# Side-chain replacements in a minibinder against NAD(+) diphosphatase

The surface covered by this binder was made largely of loops, rich in proline and bordered by short stretches of strand and helix. It presented an exposed tryptophan and phenylalanine, along with a more polar loop bearing arginine and histidine. The target was an NAD(+) diphosphatase from Gammaproteobacteria, and the binder a helical protein of 93 residues.

Target sequence: MWACSSCLGEAFNWLSFTARISIAATAAMKCTSAKSEWAMLCGHCRERYYPQIAPCIIVAIRKDDHILLAQHTRHRNGVYTVLAGFVEVGETLEQAVAREVMEESSIQVKNLRYVTSQPWPFPQSLMTAFMADYHSGEIKIDPKELLDAGWYRYDQLPLLPPPGTVARRLIEDTVALCRADYE

Starting binder: SRFRGVLSDEELDIFVRRMREMGLDELGLSDEDMRDLTNIIAYAKKERKDLDPMMFYLDQYLKERGFTEEQRVEISNRAVMAVARIMREEFGQ

Predicted complex (target, then binder):
Amino acid sequence: MWACSSCLGEAFNWLSFTARISIAATAAMKCTSAKSEWAMLCGHCRERYYPQIAPCIIVAIRKDDHILLAQHTRHRNGVYTVLAGFVEVGETLEQAVAREVMEESSIQVKNLRYVTSQPWPFPQSLMTAFMADYHSGEIKIDPKELLDAGWYRYDQLPLLPPPGTVARRLIEDTVALCRADYE
Amino acid sequence: SRFRGVLSDEELDIFVRRMREMGLDELGLSDEDMRDLTNIIAYAKKERKDLDPMMFYLDQYLKERGFTEEQRVEISNRAVMAVARIMREEFGQ
């Protein structure tokens, strides 16, 4: 919610970074693209306005030869996937993983490992992908977030997300680890 | 198809031109493929679909066109990023 103080007198109702900044310059003061970085520069106060990128976490949780998969309330097509959520103010990525898993499933995890990231432009977010191991707890879902959740054996998985998603990669990588350990 | 009607033919022509400039035609995509991918992405954005549903629609389209899984992964991710960039740069979105 940051804007140039000289531009604050204008109401803004915009979706993209560039559109929001450009229209603010039209309505109140000029803002221009900075030469050497992806930012807008206010011609009045010389403030720089950077794109807003929302970090989120996504995590595959392994318990022996099983993977925690859940059906989210927003997914009506029967797809089961791994847990995910936005990072909150003041959290590390690892703290966000622990919080989201506890909130959605009542599970504690350990041995968090970063795997990869995937940007997503609608709206601008950065998905950070982790693997974790089960530590303790019984699955108790938050019905505001999940329709169902369960432990699925690596070779008896439900309908999965499409190829090209980081969720699918996490599931496939976890399956590969289970195969290596149990076959 | 169900994805049409979000963008005009003139707007779609802009997307296809820009996608060619970004090298998407080198992935084995025809102009019609690029128009169809653009329509899918625009439809999913308009309907406020999350990442998974949008990627599902793209994967289904490309599978029906005979692309391999490796190709579908690359094309889908590059098409989403290209269309998002074009929306921002050409249309202020």

Every statement about binding here rests on a computed assessment of predicted structures, with nothing measured. Each candidate was made from the best design so far, the baseline, and compared with it.

## L51→K

Replacing binder L51 in helix 3 with lysine left predicted affinity about the same. The leucine had rested against target W120 and T165. Lysine kept the W120 contact, lost T165 and formed a hydrogen bond to target Q118, so the polar gain may have offset the lost packing. The baseline kept its leucine.

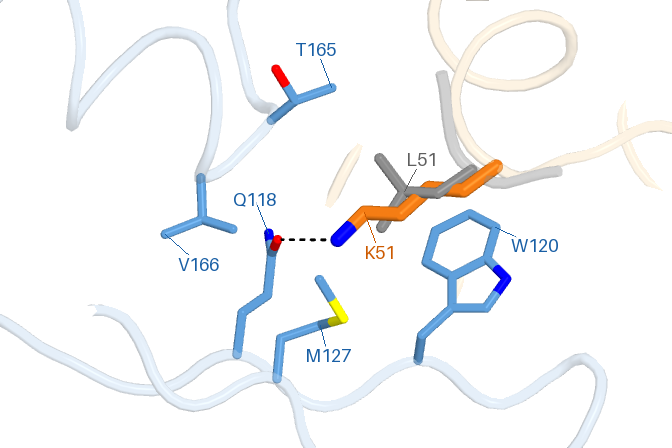
L51→K near target Q118, W120 and T165, with the old side chain gray, the new one orange and target residues blue. These views use one predicted model apiece and draw its polar contacts as dashes; the discussion ignores those that don't recur across predictions.

## D52→N/M54→K

This pair of replacements in helix 3 came out far behind in the prediction. Binder D52 had only grazed the target, whereas M54 had lain against target W120 and F122. The candidate could not be placed reliably and was dropped. Burying a charge beside those rings was a plausible cost, though its effect could not be separated from that of losing the aspartate.

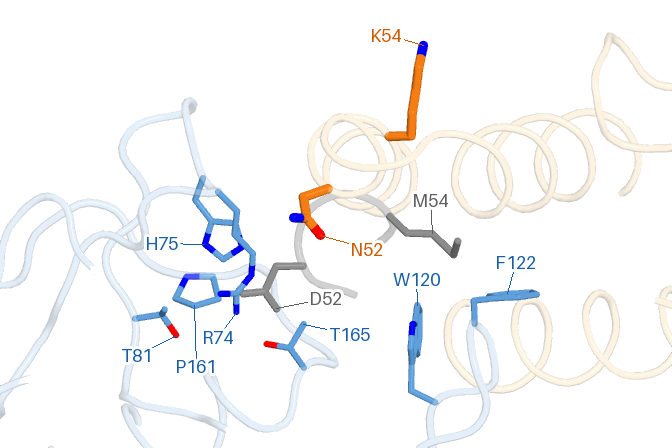
D52→N/M54→K laid onto the earlier design's pose, near target H75, T81, W120 and F122.

## R88→E

With glutamate in place of binder R88 in helix 4, computed binding fell sharply. The arginine had leaned on target W38, and no dependable arrangement emerged for the candidate. Arginine often lies well against a tryptophan ring, which a shorter, negative side chain would probably do poorly. R88 stayed.

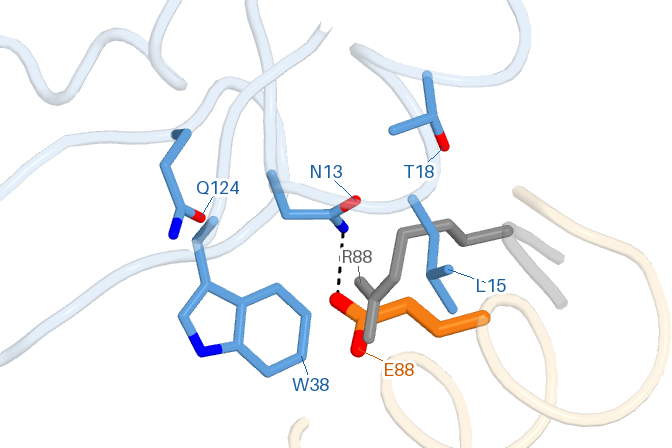
R88→E with target L15, W38 and Q124.

## K45→I

Isoleucine at binder position 45, in helix 2, made the modelled interaction much weaker. The lysine had packed against target F122, while the candidate's placement was too uncertain to read. A short, β-branched side chain may have lacked the reach or the charge that lysine supplied. The baseline was unchanged.

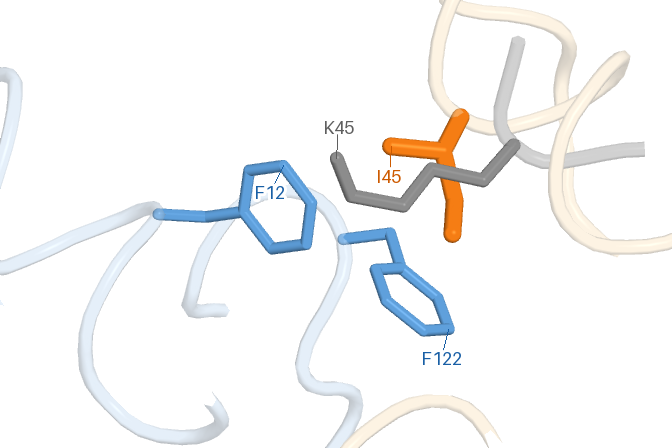
K45→I beside target F12 and F122.

## P53→E

Exchanging binder P53 in helix 3 for glutamate raised predicted affinity greatly. Proline had made no lasting contact with the target. Glutamate settled against target H75, and binder D50 gained a hydrogen bond to the same histidine. Because proline restricts the backbone, its removal may have helped by letting this segment fit the polar loop. The candidate became the baseline.

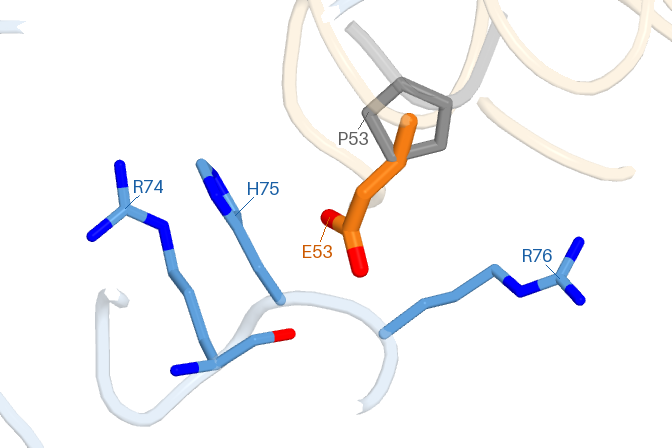
P53→E next to target R74, H75 and R76.

## D50→K/M81→W

Lysine at binder loop position 50, together with tryptophan at 81 in helix 4, came out ahead in the prediction. M81 had touched target P119 and P121, and the larger ring reached W120 as well. Meanwhile, position 50 gave up its salt bridge to target R74 and its hydrogen bond and packing with H75, and now held a positive charge near R74. The chemistry suggested a gain at 81 outweighing a loss at 50, although this candidate alone could not establish that. Both replacements were carried forward.

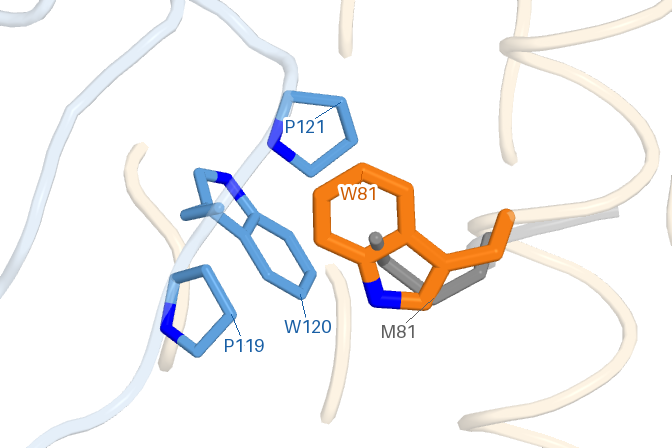
M81→W with target P119, W120 and P121.

## K49→E

The candidate with glutamate at binder loop position 49 ranked worse. K49 had had no consistent partner, and E49 merely brushed target R74. Binder K50 no longer sat close to that arginine, but binder D59 lost its contact with target P163. These small shifts offered no clear explanation, and K49 was retained.

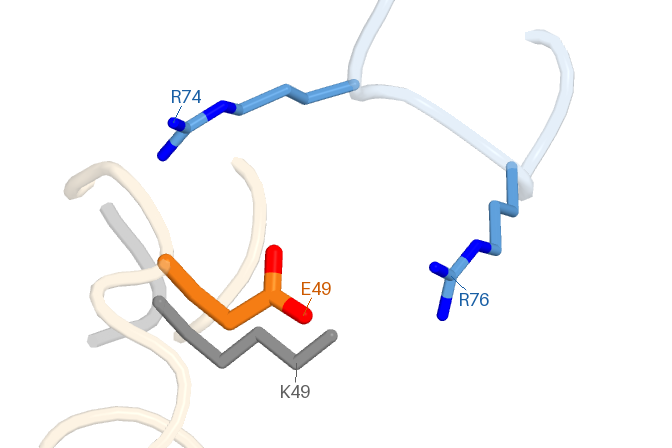
K49→E near target R74 and R76.

## W81→M

Returning binder position 81 to methionine sent computed binding steeply down. Where tryptophan had spanned target P119, W120 and P121, methionine met only P121. Binder F56 also came away from target P162, and a hydrogen bond gained between binder N77 and the backbone of target G164 evidently did not compensate. This reversal isolated the tryptophan's contribution, which probably came from spreading a broad, flat ring over the prolines. W81 remained.

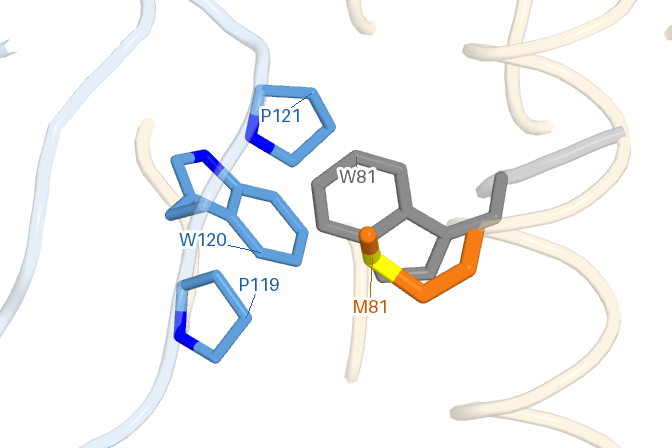
W81→M alongside target P119, W120 and P121.

## W81→P/A84→L

With proline at 81 and leucine at 84, both in binder helix 4, predicted affinity was far lower. W81 had covered target P119 through P121, and A84 had sat against P121 and F122. The candidate gave no trustworthy complex and was set aside. Proline removed the large ring and could have distorted the helix, while leucine might have crowded a close fit; either could have been responsible.

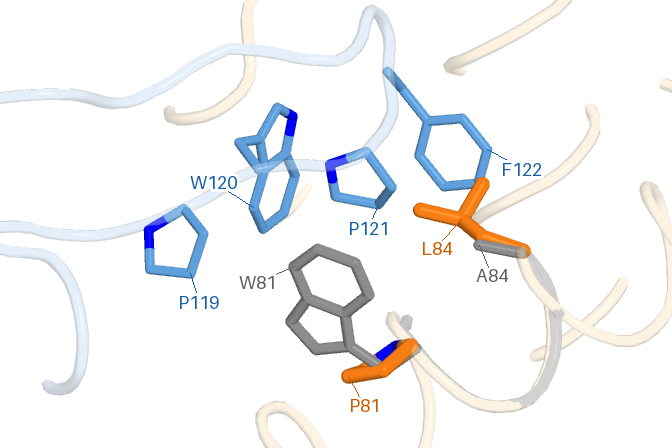
W81→P/A84→L laid onto the earlier design's pose, with target P119, W120, P121 and F122.

## F56→M

Methionine in place of binder F56, in helix 3, made little difference to the modelled interaction. Both side chains packed against target P162, suggesting that this contact did not require an aromatic ring. Elsewhere, binder E53 lost touch with target H75, and one like-charge pairing gave way to another: binder K50 left target R74 as binder E69 approached target E172. The baseline kept F56.

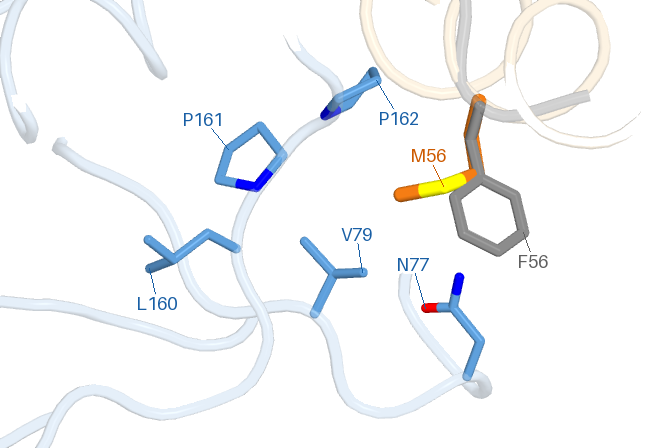
F56→M among target N77, V79 and P162.

## K45→M

Changing binder K45 to methionine produced a candidate that ranked far worse. Lysine had lain against target F122, but the new complex was too poorly defined to show what methionine did there. Since a long, flexible hydrophobic side chain fared badly, as the branched isoleucine had, the missing feature was more likely lysine's charged tip than its reach alone. K45 stayed in the baseline.

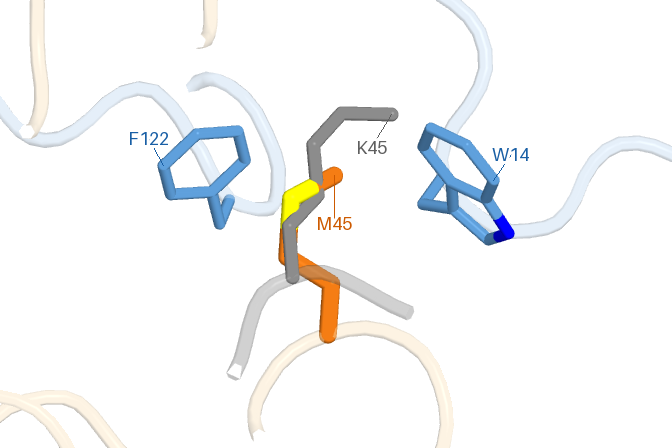
K45→M beside target W14 and F122.

## L51→Q

When binder L51 became glutamine, the modelled interaction grew stronger. Glutamine preserved the packing against target W120 and T165, added M127, and hydrogen-bonded to Q118 and the backbone of V166. Next door, binder D52 gained a hydrogen bond to target T81 and contact with P161. Binder K50 no longer lay near target R74, and binder D59 lost target P163.

Lysine had also reached Q118 without benefit, though in an earlier baseline. The advantage therefore seemed to lie in the fuller fit of a neutral amide, which can both donate and accept hydrogen bonds. Q51 joined the baseline.

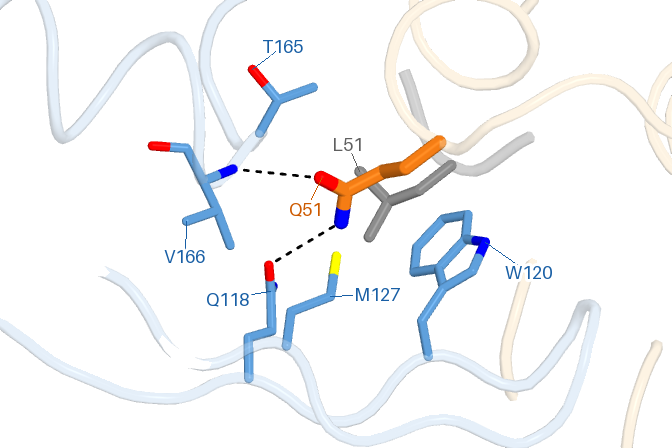
L51→Q among target Q118, W120, M127, T165 and V166.

## D52→M

Methionine at binder position 52 left computed binding roughly level. It gave up the aspartate's hydrogen bond to target T81 and lay across H75, V79, T81 and P161. Binder M55 and D59 picked up target G164 and P163, respectively. However, binder Q51 lost its bond to the target V166 backbone, binder M54 left target W120, and binder K50 again neared target R74. Gains and losses apparently cancelled, and D52 was kept.

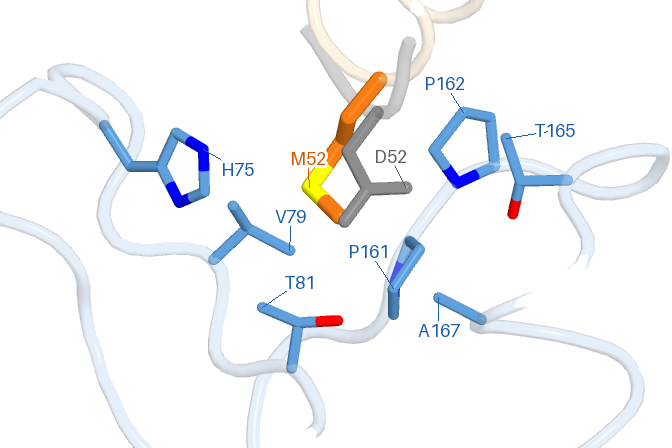
D52→M with target H75, V79, T81 and P161.

## Q51→V

Valine in place of binder Q51 came out behind in the prediction. It still touched target W120 and M127, but the T165 contact and the hydrogen bonds to Q118 and V166 were gone. This supported the idea that the site favored a side chain combining packing with hydrogen bonding. Glutamine was retained.

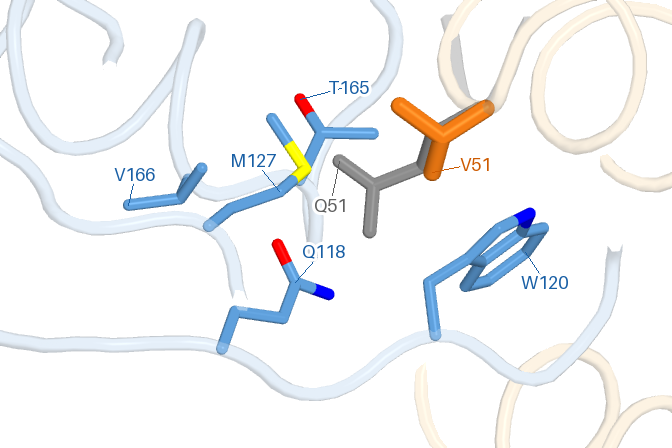
Q51→V near target Q118, W120, M127 and V166.

## K50→D

Restoring aspartate at binder position 50 gave higher predicted affinity. Lysine had only skimmed target H72. Aspartate recovered the salt bridge to target R74 and both hydrogen-bonded to and rested against H75, while binder M55 regained target G164. An acid evidently suited this basic loop, implying that the earlier paired replacement had advanced despite its lysine. The candidate became the baseline.

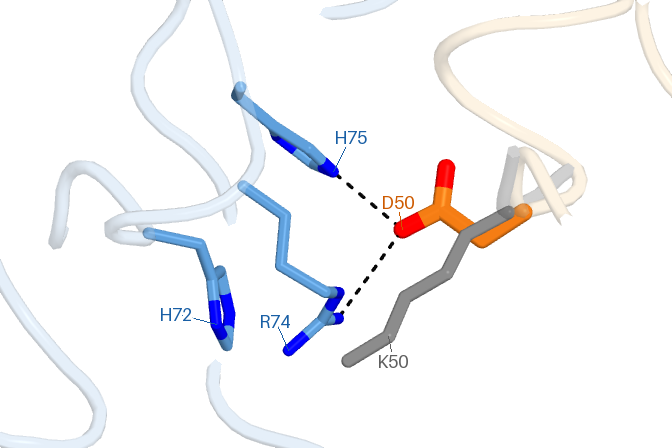
K50→D next to target H72, R74 and H75.

## E53→S/G92→K

With serine at binder position 53 and lysine at 92, in the terminal loop, the candidate ranked about the same. Serine made only glancing contact with target H75, where glutamate had packed. G92 had had no regular partner, and lysine just brushed target L15, S16 and A19. Unless the two effects offset each other, the earlier gain at 53 probably owed more to removing proline than to glutamate itself. Neither replacement was kept.

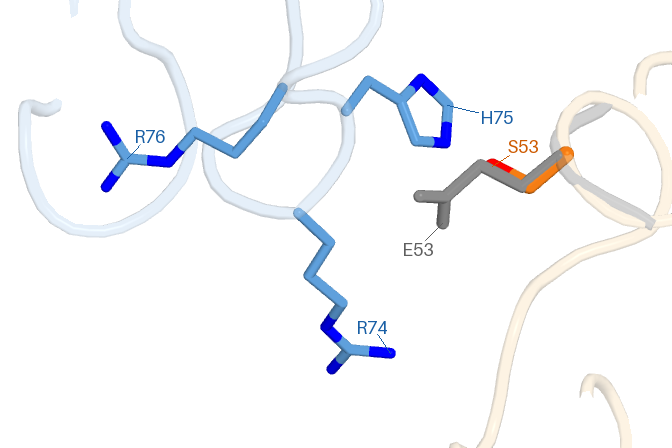
E53→S near target R74, H75 and R76.

## L51→Q/P53→E/M81→W

The best design overall was the K50→D candidate, which differed from the start by these three replacements. It ranked far better than the starting binder, and its interface was predicted with confidence.

Final binder: SRFRGVLSDEELDIFVRRMREMGLDELGLSDEDMRDLTNIIAYAKKERKDQDEMMFYLDQYLKERGFTEEQRVEISNRAVWAVARIMREEFGQ

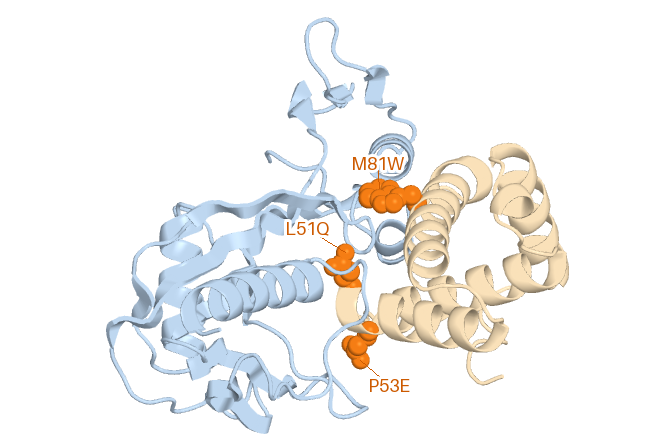
The whole final complex, with the target pale blue, the binder pale orange and the side chains of L51→Q/P53→E/M81→W as orange spheres.

## What this target wants from a binder

The predictions favored broad nonpolar cover over target P119 through F122. Binder I41, M54, M55, V80, A84 and M87 supplied much of it, and tryptophan at 81 did far better than methionine. Beside this patch, glutamine was preferred at binder 51, where it could pack while hydrogen-bonding to target Q118 and the V166 backbone.

At target R74 and H75, the models favored aspartate at binder 50 and a residue such as glutamate or serine, rather than proline, at 53. Binder positions 52 and 56, facing target P161 and P162, each tolerated methionine.

On the binder, the predictions argued against hydrophobic replacements for K45, charge reversals at K49, D50 or R88, and valine at 51. D52→N/M54→K and W81→P/A84→L were also strongly disfavored, though each was assessed only as a pair.